The target is a bacterial UPF0033 domain-containing protein, possibly a single domain of it.

Target sequence: MLQKVDARGVSCPLPVVMTKKAIENTKGEIEVLVDNATARENIIRLVKNLGLSAKVTNVDDEYIIHISR

Starting nanobody, numbered sequentially along the chain: QWQLVESGGGLVQAGGSLRLSCTASGFTVSDYDNAWYRQTAGNEREWVAFIFRDGMTFYAKSVKGRFTISRDNAKNTVYLQMNSLKPEDTAVYYCATLVLPSSTRFKIHWGQGTPVTVSS

All structures and binding effects described here were computed rather than measured.

The first variant changed F to D at position 52 and F to I at position 58, both in the binder's CDR2 loop. F52 had rested on target V16, V17 and K20, and F58 on target V16, N42, R45 and L46. Owing to these edits, the complex was predicted to weaken greatly. No reliable binding pose emerged. Removing two rings from a largely nonpolar helical surface probably undermined the fit, though neither edit could be blamed alone.

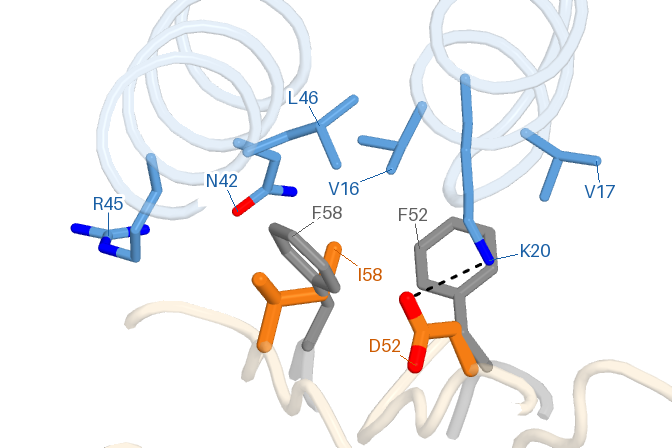
F to D at 52 and F to I at 58 near target V16, V17, K20 and R45, with old side chains gray, new ones orange and target residues blue. These views use one predicted model apiece and draw its polar contacts as dashes; the text counts only contacts that most of the models share.

The next variant changed M to E at position 56 and T to Y at position 57. In CDR2, M56 had touched target L46, N49 and L50, while the backbone of T57 hydrogen-bonded to target R45. The computed call on this pair was worse. Y57 kept the backbone bond, and E56 hydrogen-bonded to target N49 but left both leucines, which plausibly suited methionine better than a charged group.

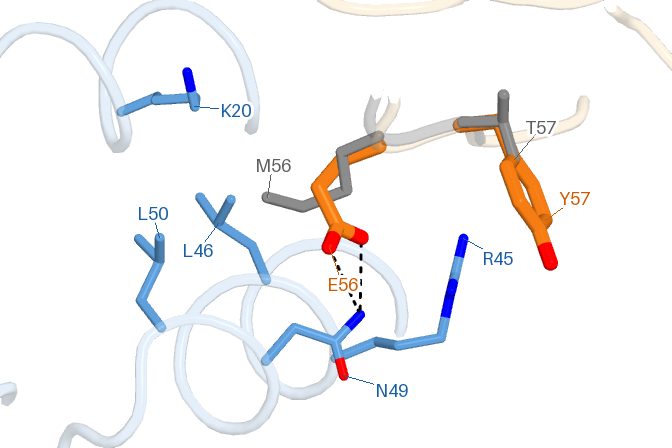
M to E at 56 and T to Y at 57, with target R45, L46, N49 and L50.

F to Y at position 52 was paired with F to R at position 106. F52 had covered target V16, V17 and K20, and F106, in CDR3, had met target L14. Predicted binding after these edits was sharply reduced. The binder could not be placed with confidence, so there were no contacts to explain the loss.

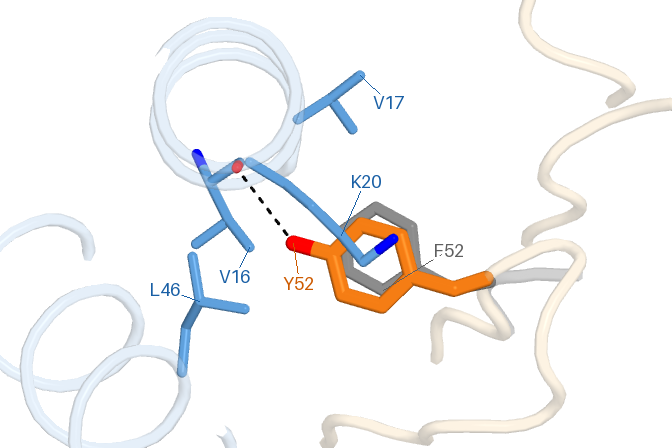
F to Y at 52, with target V16, V17, K20 and L46.

F to L at position 52 came with S to Q at position 103. The first edit replaced that same ring, and the second a CDR3 serine that had grazed target M18 and K21. For this binder, the pair was predicted to be roughly binding-neutral, and it was not kept. L52 packed only on target K20, Q103 brushed target M18, and binder D54 lost its salt bridge to K20. Leucine seemed a tolerable nonpolar substitute for the ring.

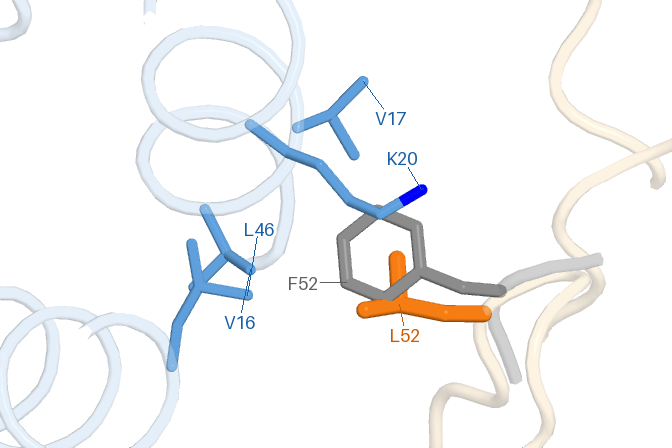
F to L at 52, with target V16, V17, K20 and L46.

Another variant combined F to Y at position 52 with Y to F at position 59. F52 had lain on target V16, V17 and K20, whereas Y59, in CDR2, scarcely reached target N42. This variant's affinity was estimated to be far lower than that of the start, still the best design so far. No dependable pose was found, and suspicion fell on the recurring tyrosine at 52.

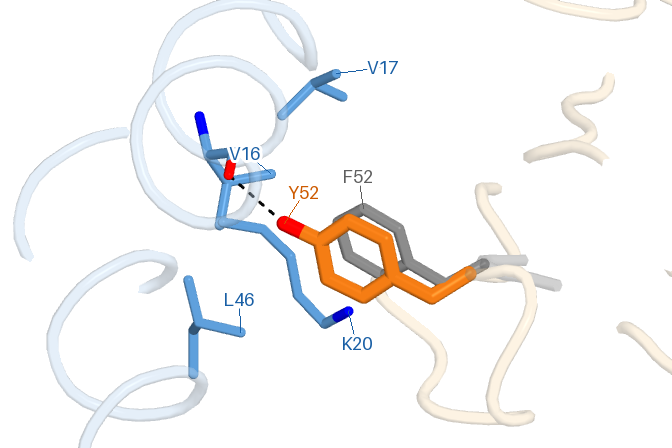
F to Y at 52 beside target V16, V17, K20 and L46.

Next came F to W at position 58 and L to R at position 100. F58 had sat among target V16, N42, R45 and L46, and L100, in CDR3, against target K21. Owing to these edits, the modelled complex weakened. W58 kept the same partners, but R100 found no lasting contact. Binder M56 lost target N49 and binder T57 lost its backbone bond, suggesting that the larger ring displaced its neighbours.

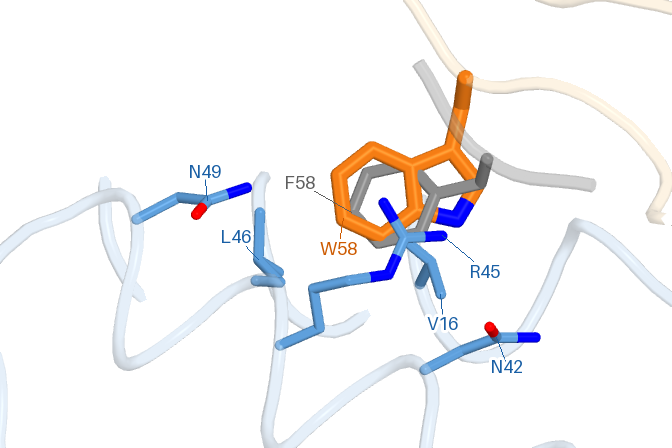
F to W at 58, with target V16, N42, R45, L46 and N49.

F to W at position 58 was then combined with L to G at position 100, again replacing the ring beside target V16 and R45 and the leucine on target K21. The predicted call was worse. G100 made no stable contact, and the same CDR2 contacts vanished, despite new salt bridges from binder D33 and R53 to target K21 and E24, respectively. Both tryptophan variants also lacked L100, so either change could have been responsible.

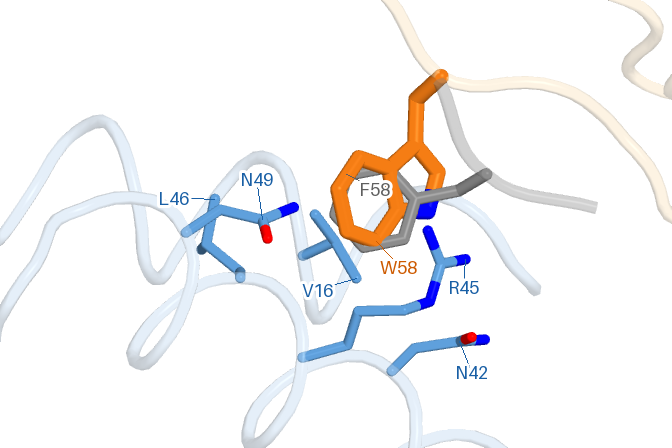
F to W at 58 beside target V16, N42, R45 and L46.

F to Y at position 52 was also made alone, adding a hydroxyl to the ring that touched target V16, V17 and K20. Computed binding after this edit was greatly reduced, with no trustworthy pose. This edit was therefore enough to account for both earlier losses involving Y52. The site probably lacked either room or a hydrogen-bond partner for the hydroxyl.

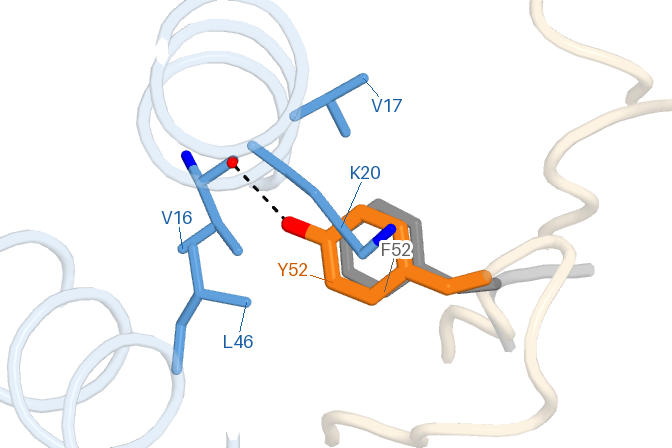
F to Y at 52 among target V16, V17, K20 and L46.

In CDR3, L to W at position 98 accompanied F to Y at position 106. L98 had made no consistent contact, and F106 had touched target L14. For this binder, the edits were predicted to help binding, and both were carried forward. W98 reached target P13, L14 and V17, while Y106 kept L14 and added V17, although binder F52 lost target V16. Broader coverage of this nonpolar patch likely explained the joint gain.

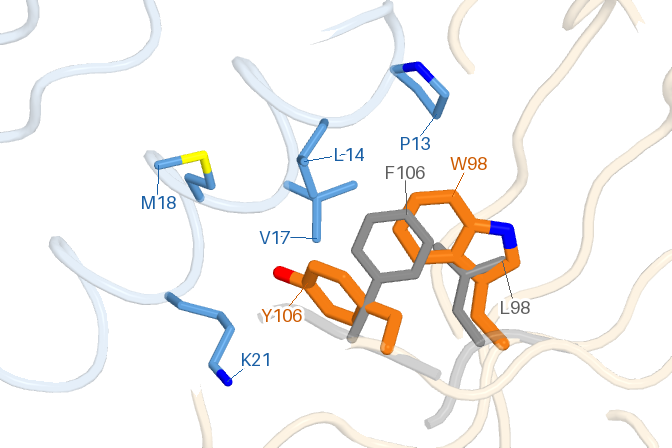
L to W at 98 and F to Y at 106, with target P13, L14 and V17.

On that design, F to E at position 52 joined T to D at position 57. F52 had contacted target V17 and K20, and the T57 backbone had bonded to target R45. The variant's affinity was estimated to be far below that of the best design so far. E52 and D57 formed salt bridges with K20 and R45, but position 52 lost V17, and binder M56, F58 and Y106 each lost some packing. Charge pairing apparently could not replace nonpolar burial, perhaps because charged groups are costly to strip of water.

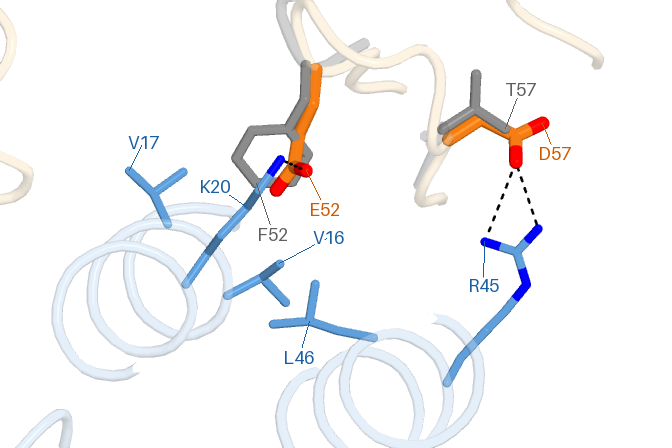
F to E at 52 and T to D at 57, with target V17, K20 and R45.

The following variant changed F to L at position 58 and Y to W at position 59. F58 had touched target V16, N42, R45 and L46, while Y59 skimmed target T38 and N42. Owing to these edits, the complex was expected to weaken. W59 gained a backbone hydrogen bond with N42 and leaned on R45, but L58 held only V16 and N42. Leucine may have underfilled the ring's site.

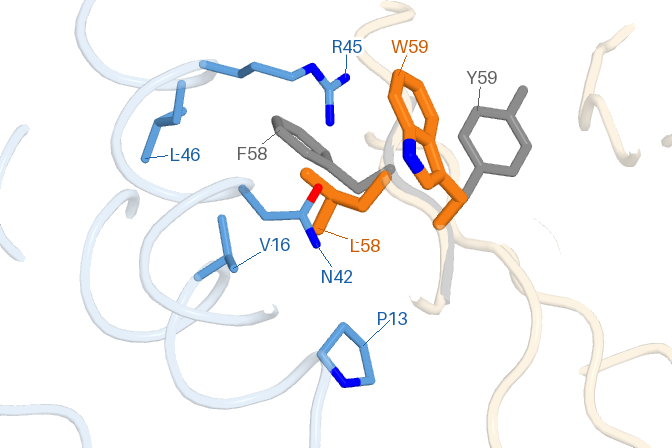
F to L at 58 and Y to W at 59, with target V16, N42, R45 and L46.

T to Q at position 57 was tested with F to R at position 58. The T57 backbone had bonded to target R45, which F58 also touched, along with V16, N42 and L46. The computed call was far worse. No convincing pose remained. Arginine would plausibly be unwelcome beside the target's positive R45 and nonpolar V16 and L46, though its effect was not isolated.

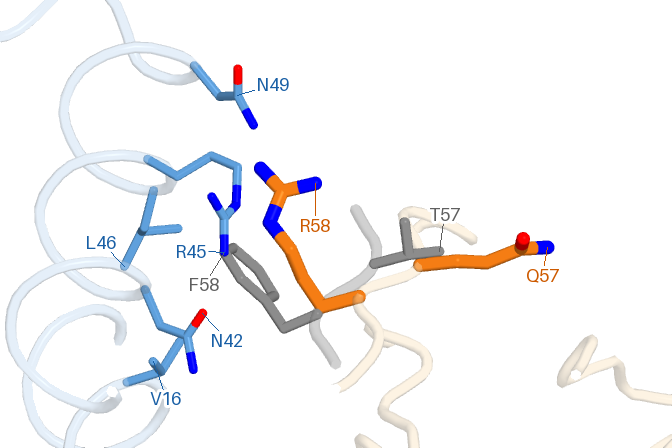
T to Q at 57 and F to R at 58, with target V16, N42, R45 and L46.

D to G at position 54 came with Y to R at position 59. D54, in CDR2, had formed a salt bridge with target K20, and Y59 had lightly met target T38 and N42. Predicted binding after these edits was reduced. Neither new residue held a contact. Losing the bridge may have contributed, although the L52 variant had lost it without net harm.

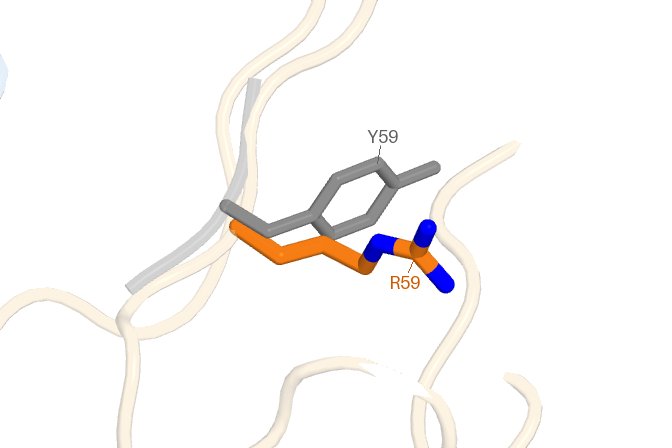
Y to R at 59, with no target residue near enough to be drawn.

D to Y at position 54 replaced that same partner of target K20, this time alone. For this binder, the edit was predicted to hinder binding. Y54 lay against target K20 and L50 and hydrogen-bonded to N49, while binder M56 traded target L50 for R45. A small acid seemed to suit this spot beside a lysine better than a ring that touched more of the target.

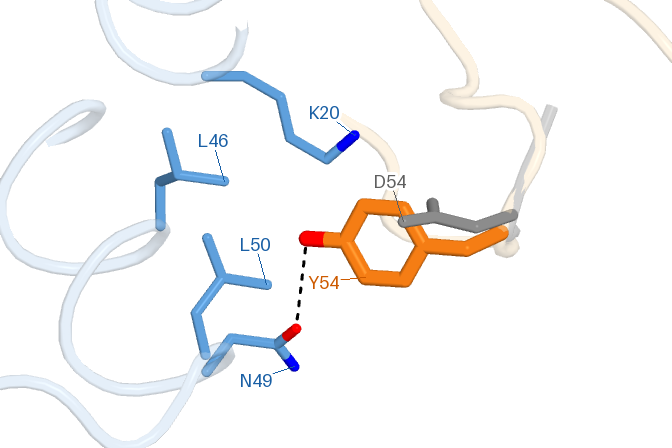
D to Y at 54, with target K20, L46, N49 and L50.

T to D at position 57 was next paired with W to I at position 98. T57 had made its backbone bond to target R45, and W98 had covered target P13, L14 and V17. This variant's affinity was estimated to be higher than that of the best design so far, and both edits were kept. D57 retained the backbone bond without a salt bridge, and I98 touched only L14. Some packing was lost elsewhere, but binder L100 gained target V17 and M18 and a backbone hydrogen bond with K21. The smaller residue at 98 may have let CDR3 settle closer, though the credit belonged to the pair.

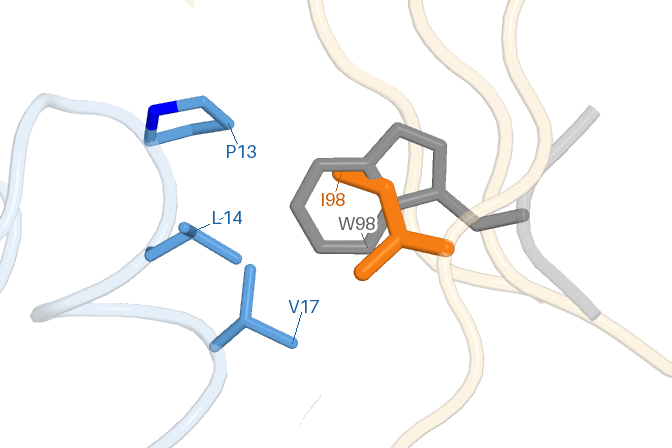
W to I at 98, with target P13, L14 and V17.

From there, M to N at position 56 was combined with I to F at position 108. M56 had rested on target R45, L46 and N49, and I108, in CDR3, had just reached target L14. Owing to these edits, the modelled complex weakened greatly. N56 made only a hydrogen bond to N49. F108 settled on L14, while binder I98 lost that contact and binder L100 lost target V17 and M18. Both the missing methionine and crowding in CDR3 could have mattered.

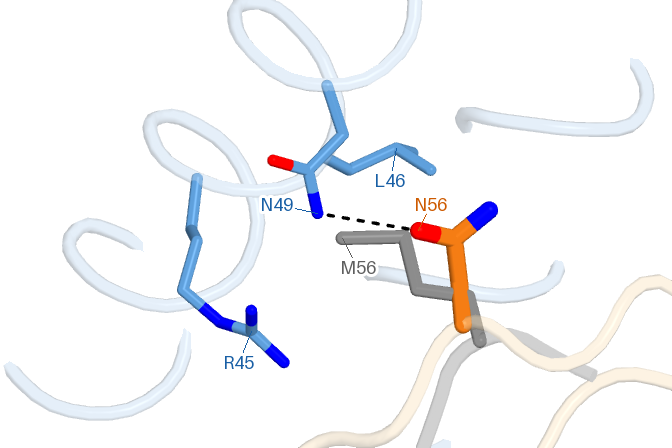
M to N at 56, with target R45, L46 and N49.

S to I at position 103 replaced a serine that by then hydrogen-bonded to target Q3 and touched K21 and A22. The predicted call was better, and the edit was carried forward. I103 gave up the hydrogen bond but packed against Q3 and V5 on a target strand and K21 and A22 on a helix, while binder I98 shifted from target L14 to P13. The branched nonpolar side chain probably filled the space between strand and helix more fully.

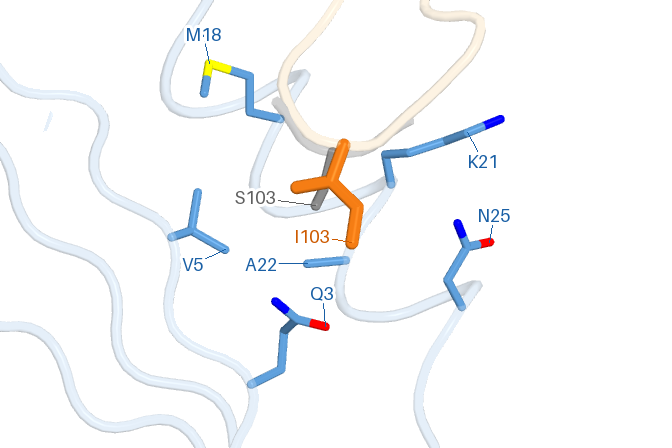
S to I at 103, with target Q3, V5, K21 and A22.

F to T at position 58 replaced the ring lying on target V16, N42 and R45. Computed binding after this edit was reduced. T58 hydrogen-bonded to N42 but reached neither V16 nor R45, and binder M56 and L100 lost packing on target N49 and K21, respectively. A small polar residue apparently could not span the two helices as phenylalanine had.

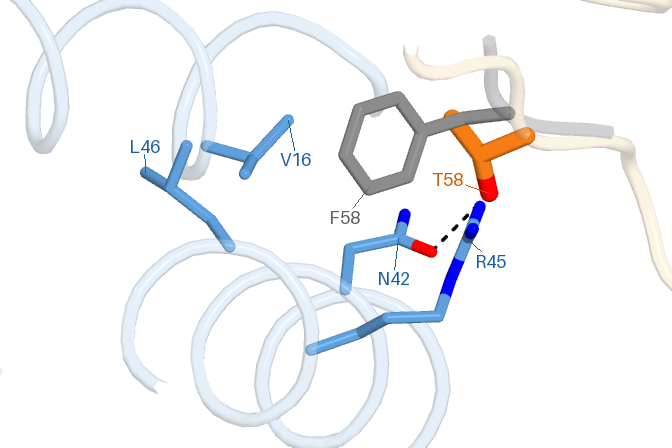
F to T at 58, with target V16, N42, R45 and L46.

The best design overall carried T to D at position 57, L to I at position 98, S to I at position 103 and F to Y at position 106. It was predicted to bind far better than the start, with a confidently modelled interface.

Final sequence: QWQLVESGGGLVQAGGSLRLSCTASGFTVSDYDNAWYRQTAGNEREWVAFIFRDGMDFYAKSVKGRFTISRDNAKNTVYLQMNSLKPEDTAVYYCATIVLPSITRYKIHWGQGTPVTVSS

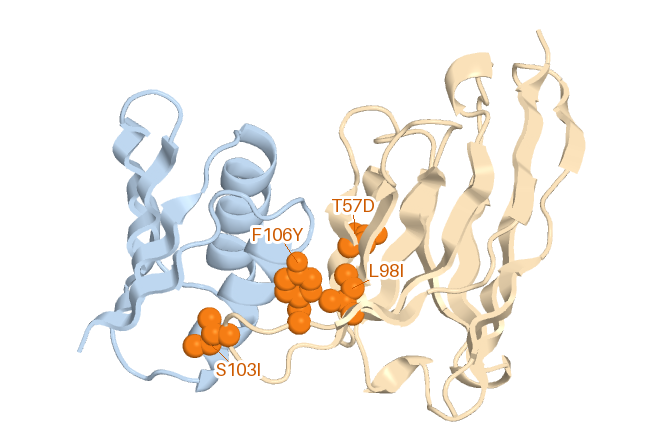
The final complex, with the target pale blue, the binder pale orange and side chains that differ from the start as orange spheres.

The predictions favored a binder that covered the target's helices with closely fitting nonpolar side chains. In CDR2, that meant phenylalanine at 52 on target V17, K20 and L46, with leucine apparently tolerated, along with methionine at 56 and phenylalanine at 58 around target R45. Aspartate at 54 paired with target K20, while position 57 bonded through its backbone. Binder W47 and F50, never edited, covered target C12, P13 and V17.

In CDR3, the predictions favored leucine at 100 on target V17, M18 and K21, isoleucine at 98 and tyrosine at 106 near target P13 and L14, and isoleucine at 103, the only gain traced to a single edit. They argued against tyrosine or an acid at 52, tyrosine at 54 and threonine at 58, and against polar residues at 56 and the other replacements tried at 58, although many of these were tested only in pairs. New salt bridges or hydrogen bonds that came at the expense of nonpolar packing were generally predicted to be a poor trade.